# Reshaping a Minibinder Interface on a Trafficking Protein Particle Complex Subunit

The target is a trafficking protein particle complex subunit from Saccharomycetales, possibly one domain of it.

Target sequence: MGVKSIYILNKAGGLIFQRDFGDSLSKLDSNDYLVIAGTLHSVHAITTRISPVAGSSGLTVMETPSFSLHIFQSQTGIKFMILTDRQQYGIDSIASRIHHLYSDYVMKNPFYTLEMPIRCEKFDRYLGAYISTVA

Starting binder, 65 residues: SPVEEEVRRAAERARRERRRVAVKAKSLDDLAEKVAGFSREGLNVTVRFEGDSITIFPRLPDVPN

Backbone model:
């Protein structure tokens, strides 16, 4: 129940952060991972063909009977993808918090190289603490 | 084109009724074309995959998913 995974993609579509959340009782099976991989690929293929216009985010959700994938794109082209149960409420607040953590602990980190994999211990720790309060 | 006209009609309905409108996609290429069209109309889009069915739900940005 709740947030299952978070993926962050750089402007070129490269995966710079990936983390699964929840206890061992909510782990996804291999069929779930195959469907998720196909969904992420579809998101990338679609978003490379369109540019968001002012006031619109374009593709914001992809759904299956088993889960929802919520897509948020920053003005710098970084994509935040949040995998959730179908009935997750408050997704805008969750996305805003993740974006703030990214901004504070990744973008403002003078040792972080833009567009590269995220290796920021504080980001990972505070993200985990936050998501545990939402789940 | 027929796709552009379908997108325009669905977009008008979504704006007027302020609710989700369902539009089918026949393929991933058709999906990409229609999503791009709805995005150009200033709409957010939810896409549902269920079996072989692909459904597009355009909506105003301030209307919940």

Structures and outcomes alike are computed here; they are likely, but no experiment has checked them.

## 1. Ala32→Glu

Swapping Ala32 for glutamate in the binder's second helix gave a design inferior to the starting one by the score, so the starting design stayed as the reference. Ala32 had rested against the target's Arg49. Glu32 instead hydrogen-bonded to the target's Ser42 and touched Ile46. Elsewhere, binder Leu31 lost its contact with Ile46, Leu43 its backbone hydrogen bond to Ser56, and Asn44 its hydrogen bond to the backbone of Ser57. The new polar contact probably did not repay those losses.

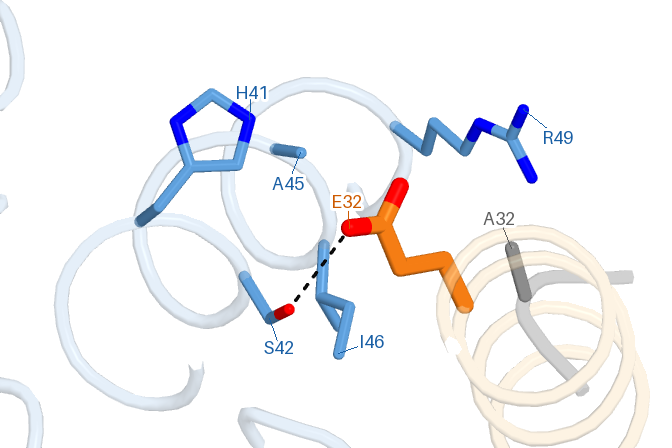
Close-up of Ala32→Glu, with the old side chain in gray, the new one in orange, and the target's His41, Ser42, Ala45, Ile46 and Arg49 in blue. Each close-up shows one of several predicted models, with close polar atoms joined by dashes; the discussion ignores those that don't recur across predictions.

## 2. Ser39→Thr

This swap, near the end of helix 2, was superior by the score and became the new reference. Ser39 had made only light contact with a target loop, near Ile50, Ser51, Pro52, Val53, Ser56 and Gly58. Thr39 settled firmly against Ile50 and Gly58. Threonine keeps serine's hydroxyl and adds a methyl group, and that small gain in apolar surface probably suits a neighbor such as Ile50.

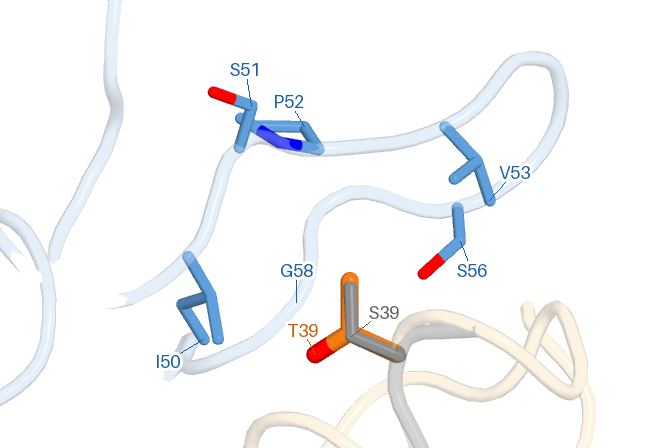
Close-up of Ser39→Thr, with the target's Ile50, Ser51, Pro52, Val53, Ser56 and Gly58.

## 3. Gly42→Leu

Putting leucine at position 42, in the loop after helix 2, proved far inferior by the score, and the reference was kept. Gly42 had lightly touched the target's Gly55 and Ser56. Leu42 did find an apolar partner in Val53, and binder Val47 gained contact with Met62. However, Leu31 lost Ile46, Ala36 lost Ile50, and Arg48 lost its packing against Glu63. A likely reason is size: the larger side chain seems to have cost the helix and strand some of their own contacts.

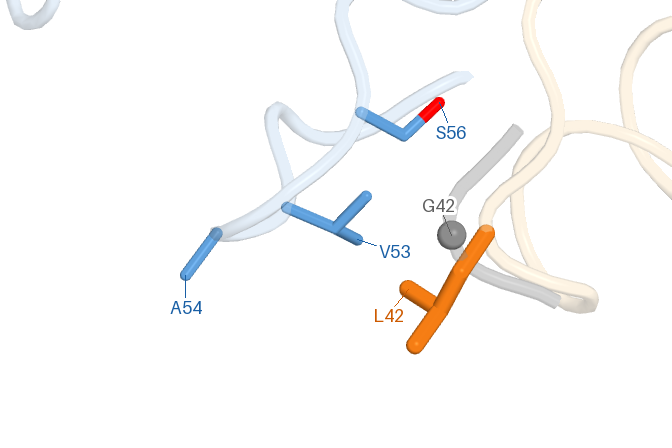
Close-up of Gly42→Leu, with the target's Val53, Ala54 and Ser56.

## 4. Leu43→Lys

By the score, lysine at this loop position was far inferior, and the reference did not change. Leu43 had offered a backbone hydrogen bond to the target's Ser56; Lys43 only grazed Ser57 and Gly58. The whole binder also shifted in the model. Asp29 exchanged its salt bridge with Arg49 for a hydrogen bond to His41, Leu31 and Ala32 lost their helix contacts, and binder Arg40 came close to Arg49, which has the same charge. Replacing an apolar side chain with a charged one may have unsettled this loop.

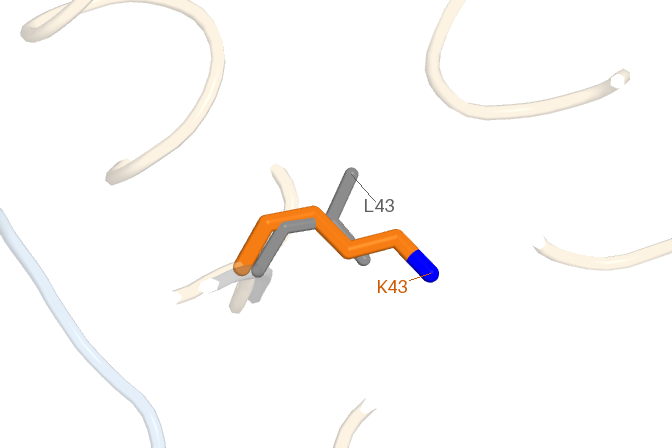
Close-up of Leu43→Lys, the old binder laid onto the new pose, with no target residue close enough to be drawn.

## 5. Leu28→Gln

Glutamine at position 28, at the start of helix 2, was superior by the score, and the design carrying it replaced the reference. Leu28 had only brushed the target's Ser42, whereas Gln28 hydrogen-bonded to it. Val45 also gained contact with Gly58, and Pro61 with Ser56. In exchange, the Asp29–Arg49 salt bridge and Leu43's backbone hydrogen bond to Ser56 disappeared. A polar side chain is probably a better match than leucine for a serine.

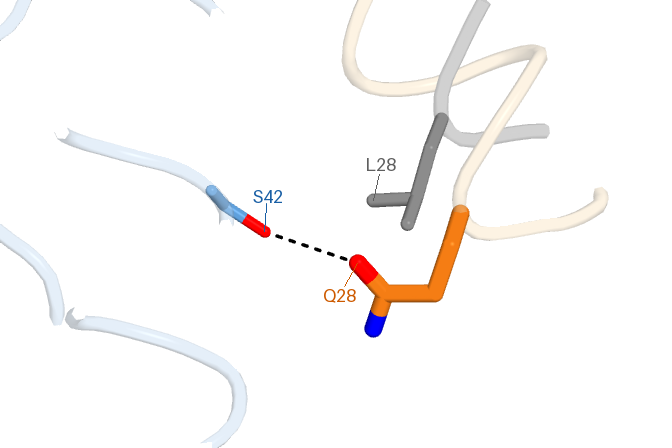
Close-up of Leu28→Gln, with the target's Ser42.

## 6. Val45→Asn

Here the outcome was inferior by the score, and the reference held. Val45 sits in the binder's first strand, pairing backbone to backbone with the target's Gly58 and Thr60 while its side chain covered Gly58 and Leu59. Asn45 kept that pairing, extended it to Val61, and added a side-chain hydrogen bond to the backbone of Gly58. It stayed against Leu59 but no longer packed on Gly58, and Pro61 lost Ser56. More hydrogen bonds did not bring a better prediction, perhaps because a polar amide is a poor substitute for valine beside Leu59.

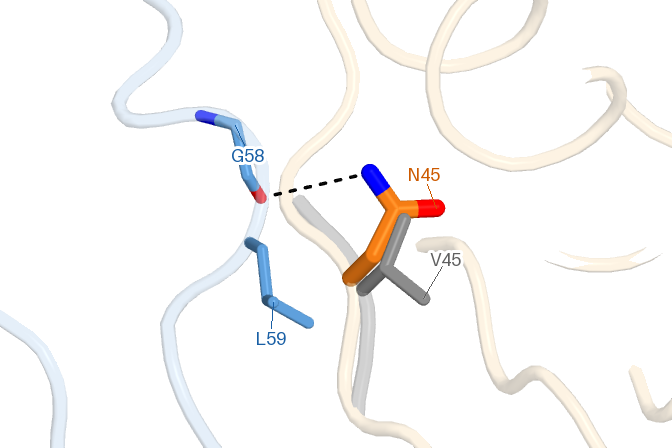
Close-up of Val45→Asn, with the target's Gly58 and Leu59.

## 7. Leu43→Glu

Glutamate at position 43 was far inferior by the score, leaving the reference in place. In the reference, Leu43 lightly touched the target's Ser56 and Gly58. With Glu43, the backbone regained a hydrogen bond to Ser56, and neighboring Asn44 bonded to the backbone of Gly58. Against that, Val45 lost Gly58, Arg59 lost its hydrogen bond to Thr60, and Pro61 lost Ser56. Lysine had also failed here, so the trouble is probably charge of either sign where leucine's apolar side chain had been.

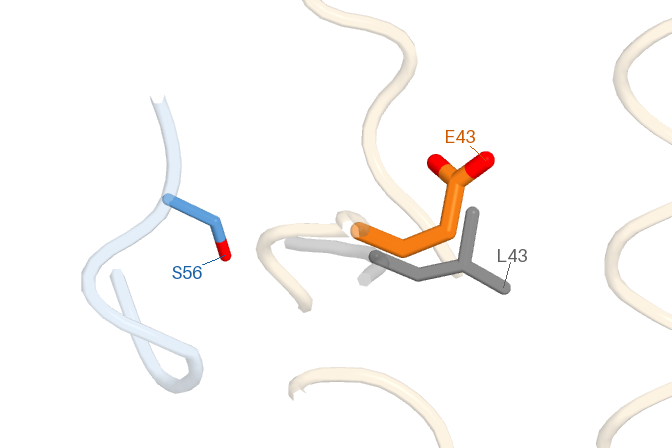
Close-up of Leu43→Glu, with the target's Ser56.

## 8. Ala32→Glu

The swap from round 1, now made alongside Thr39 and Gln28, was superior by the score and gave a new reference. Ala32 had lightly touched the target's Ile46 and Arg49; Glu32 made firmer contact with Ile46. Two contacts vanished, Ala36 with Ile50 and Val45 with Leu59, so the tally of contacts does not explain the gain. A negative charge near Arg49 may help, but the same charge was present in round 1. The benefit therefore seems to depend on the surrounding design, and no round isolated which earlier swap mattered.

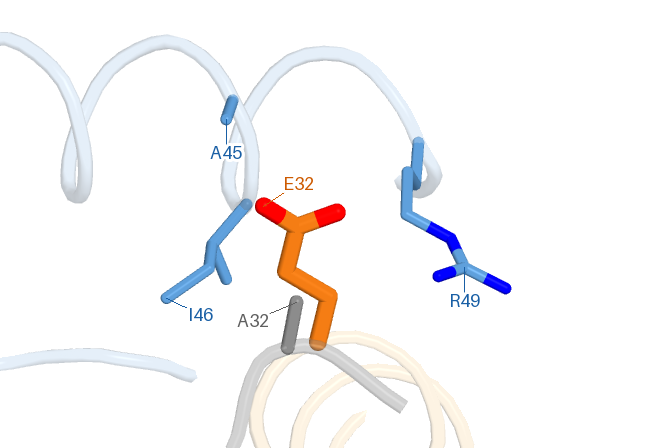
Close-up of Ala32→Glu in the later design, with the target's Ala45, Ile46 and Arg49.

## 9. Asp29→Ala

Removing the charge at position 29 of helix 2 was inferior by the score, and the reference stayed. Neither Asp29 nor Ala29 held a lasting contact with the target. Around them, Glu32 gained Ser42, while Leu43's backbone and Asn44 each gained a hydrogen bond to Ser56; Asn44 lost its packing on Ser57, and Arg48 lost its packing on Glu63. The contacts do not clearly account for the drop. One possibility is that aspartate's negative charge helps at longer range, given the positive Arg49 on this side of the target.

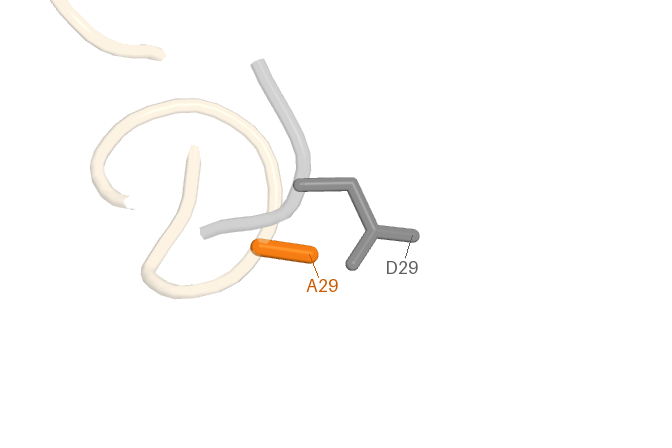
Close-up of Asp29→Ala, with no target residue close enough to be drawn.

## 10. Ala36→Gly

Trimming Ala36 to glycine, in the middle of helix 2, was far inferior by the score; the reference was retained. Ala36 had rested against the target's Arg49, and Gly36 made no lasting contact. The losses spread to Thr39 with Pro52, Arg40 with Ile50, and Asn44 with Ser57. Glycine has no side chain to fill the space and tends to loosen a helix, which probably explains the wider damage.

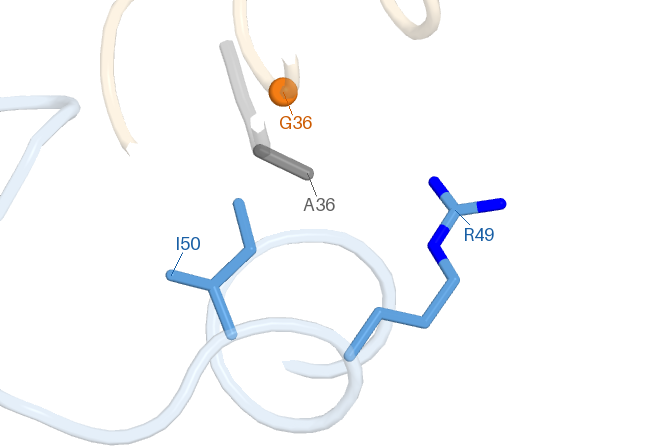
Close-up of Ala36→Gly, with the target's Arg49 and Ile50.

## 11. Thr46→Ala

Alanine at position 46, in strand 1, was neither superior nor inferior by the score, and the reference was not replaced. Thr46 had lain against the target's Val61 and Glu63, while Ala46 only skimmed Val61. Arg48's packing on Glu63 and Arg59's hydrogen bond to Thr60 also went. That so many losses left the prediction level suggests that threonine's side-chain contacts contribute little here.

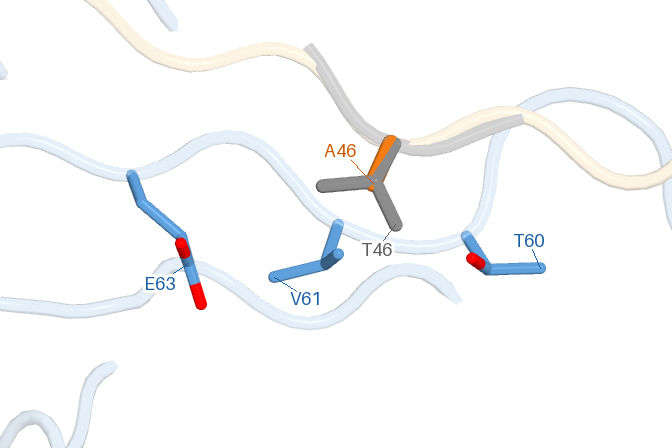
Close-up of Thr46→Ala, with the target's Thr60, Val61 and Glu63.

## 12. Phe49→Tyr

The score put this strand 1 swap level with the reference, which carried on unchanged. Phe49 had covered the target's Met62 and paired backbone to backbone with Glu63, and Tyr49 did both as well. The aromatic ring was kept, and the added hydroxyl found no lasting partner on the target, which fits the even result.

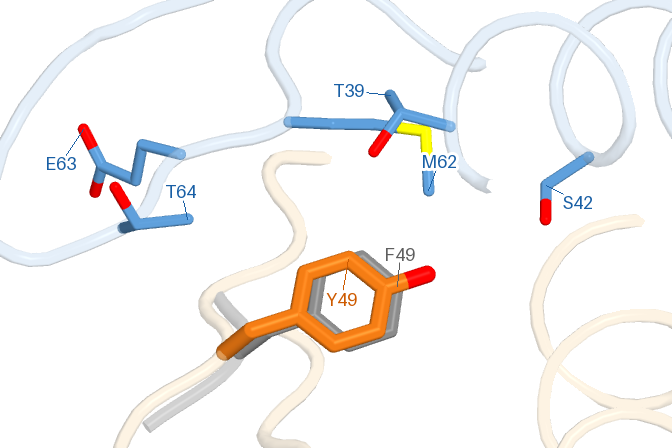
Close-up of Phe49→Tyr, with the target's Thr39, Ser42, Met62, Glu63 and Thr64.

## 13. Glu33→Asp

Shortening this helix 2 side chain made no real difference by the score, so the reference remained. Glu33 had lightly touched the target's Arg49, whereas Asp33 formed a salt bridge with it. The charge was the same before and after, which may be why the clearer pairing brought no predicted gain.

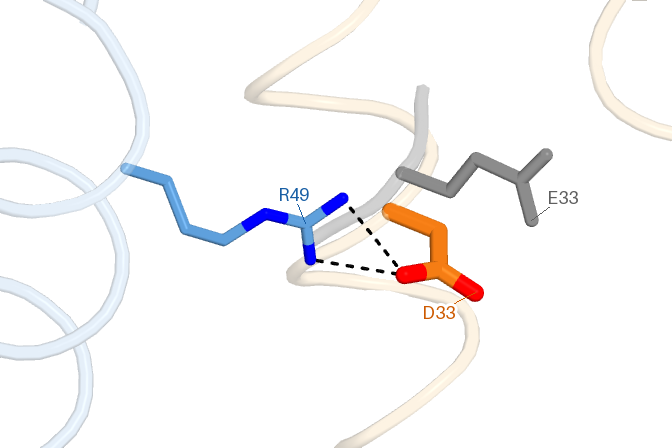
Close-up of Glu33→Asp, with the target's Arg49.

## 14. Thr46→Asn

Asparagine at position 46 was inferior by the score, and the reference was kept. Asn46 gained a hydrogen bond to the target's Thr60 and stayed against Val61, but gave up Glu63. Glu32 picked up Ser42, Glu50 lost Pro65, and Arg59 lost its hydrogen bond to Thr60. Alanine had also lost the Glu63 and Arg59 contacts without a penalty, so those losses alone do not explain the result. The larger polar amide may simply suit this strand position less well.

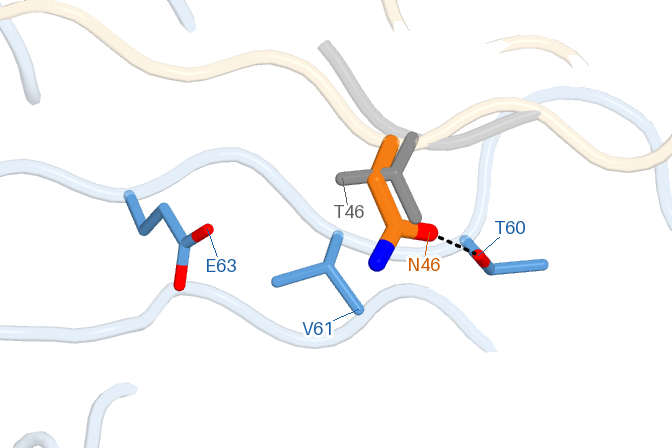
Close-up of Thr46→Asn, with the target's Thr60, Val61 and Glu63.

## 15. Val45→Ala

Cutting Val45 back to alanine was far inferior by the score, and the reference stood. The backbone pairing with the target's Gly58 and Thr60 survived intact, but the side chain's contact with Gly58 was gone. Gains elsewhere, Glu32 with Ser42, Asn44 with the backbone of Gly58, and Val47 with Leu59, did not make up for it. Since the pairing was unchanged, the likely cause is the loss of valine's apolar bulk.

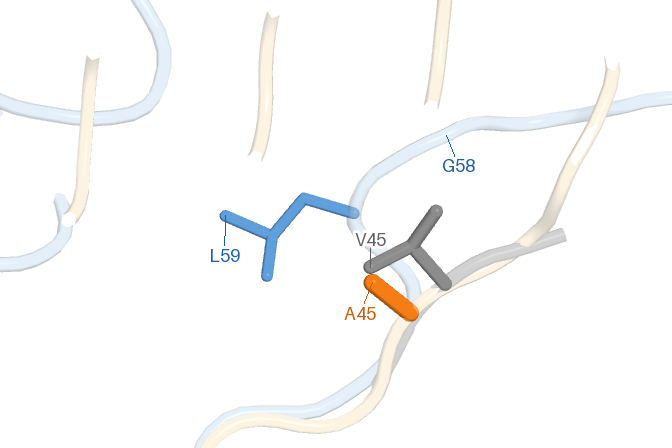
Close-up of Val45→Ala, with the target's Gly58 and Leu59.

## 16. Val45→His

Histidine in the same place was inferior by the score, leaving the reference as it was. His45 preserved the backbone pairing and the contact with Gly58, then added packing on Leu59 and a side-chain hydrogen bond to that residue's backbone. Asn44 gained a hydrogen bond to the backbone of Gly58, while Thr39 lost its contact there. On contacts alone this looks like an improvement, so they do not explain the outcome. Histidine's more polar ring may be less at home here than valine.

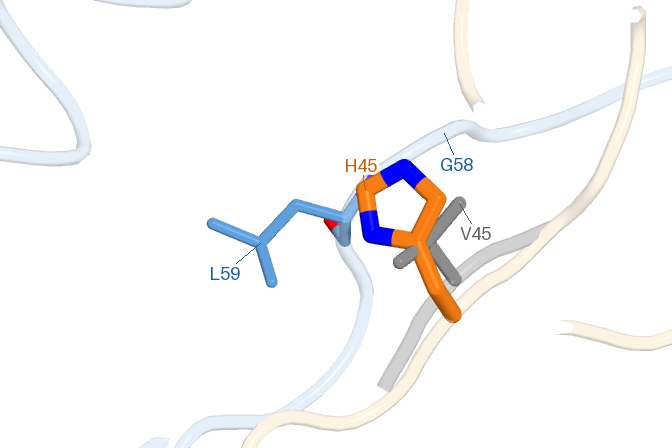
Close-up of Val45→His, with the target's Gly58 and Leu59.

## 17. Thr39→Pro

Proline in place of Thr39 was far inferior by the score, and the reference was unchanged. Thr39 had touched the target's Ile50, Pro52 and Gly58; Pro39 kept all but Pro52. Leu43's backbone regained Ser56 and Val45 reached Leu59, but Val45 lost Gly58, Arg40 lost Ile50, and Glu50 lost Pro65. Proline lacks the backbone hydrogen that helices use for hydrogen bonding, so a disturbed helix end is a plausible cause.

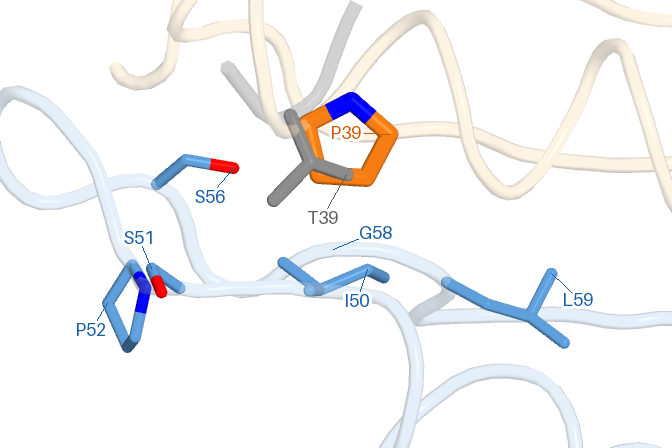
Close-up of Thr39→Pro, with the target's Ile50, Ser51, Pro52, Ser56, Gly58 and Leu59.

## 18. Thr46→Leu

Leucine at position 46 was inferior by the score, and the reference was not displaced. Leu46 kept both of threonine's neighbors on the target, Val61 and Glu63. The losses lay elsewhere: Thr39 with Pro52, Glu50 with Pro65, and Arg59's hydrogen bond to Thr60. The extra bulk may have disturbed the surrounding fit without earning a new contact of its own.

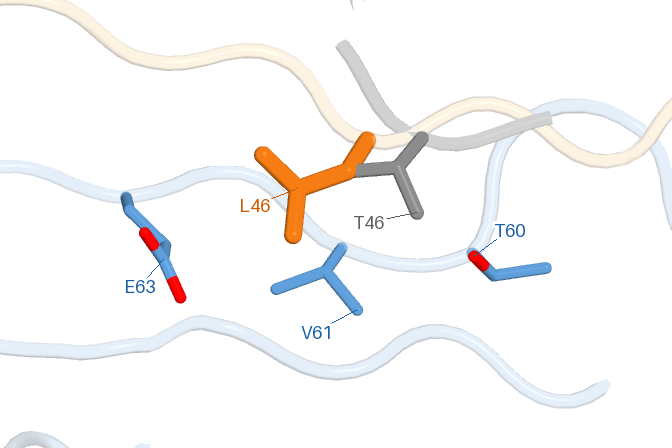
Close-up of Thr46→Leu, with the target's Thr60, Val61 and Glu63.

## The best design

The overall best was the reference set in round 8, which carries Leu28→Gln + Ala32→Glu + Ser39→Thr. It was far superior to the starting design by the score.

Final binder: SPVEEEVRRAAERARRERRRVAVKAKSQDDLEEKVAGFTREGLNVTVRFEGDSITIFPRLPDVPN

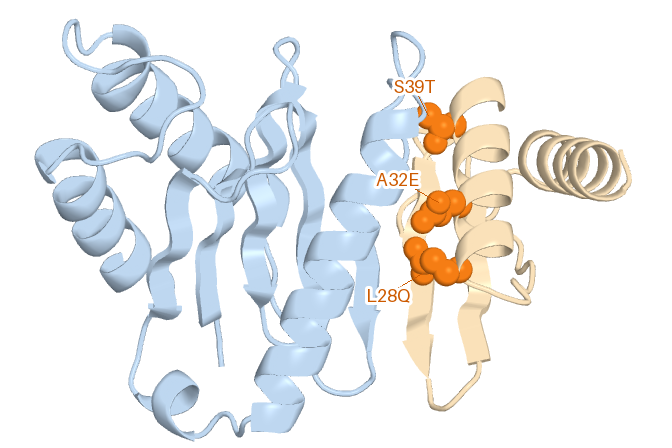
The whole final complex, with the target in pale blue, the binder in pale orange, and the side chains that differ from the start as orange spheres.

## What this target wants from a binder

The predictions favor a binder that lays a strand along the target's Gly58–Glu63 stretch and a helix over Ile46, Arg49 and Ile50.

On the strand, position 45 calls for valine: alanine was too small, and asparagine and histidine fell short despite extra hydrogen bonds. Backbone pairing is not enough by itself. Position 46 tolerates threonine or alanine, but asparagine and leucine were inferior. Position 49 accepts either phenylalanine or tyrosine over Met62. Arg48, which forms a salt bridge with Glu63 in the final model, was never varied, so its importance is untested.

On the helix, position 39 favors threonine, a small side chain with a methyl group, and disfavors proline. Position 36 needs at least alanine. Negative charge seems welcome on the side facing Arg49: aspartate was better than alanine at 29, and glutamate and aspartate were equivalent at 33. Glutamate at 32 helped only after positions 28 and 39 had changed, so it is best judged in context. Glutamine at 28 was superior to leucine, although its hydrogen bond to Ser42 is not among the lasting contacts of the final model.

In the loop between them, the predictions favor keeping Gly42 small and Leu43 apolar. Leucine at 42, and either charge at 43, were among the most damaging swaps. The broader caution is that a new contact is no guarantee of a better design, because several swaps gained one and still ranked lower.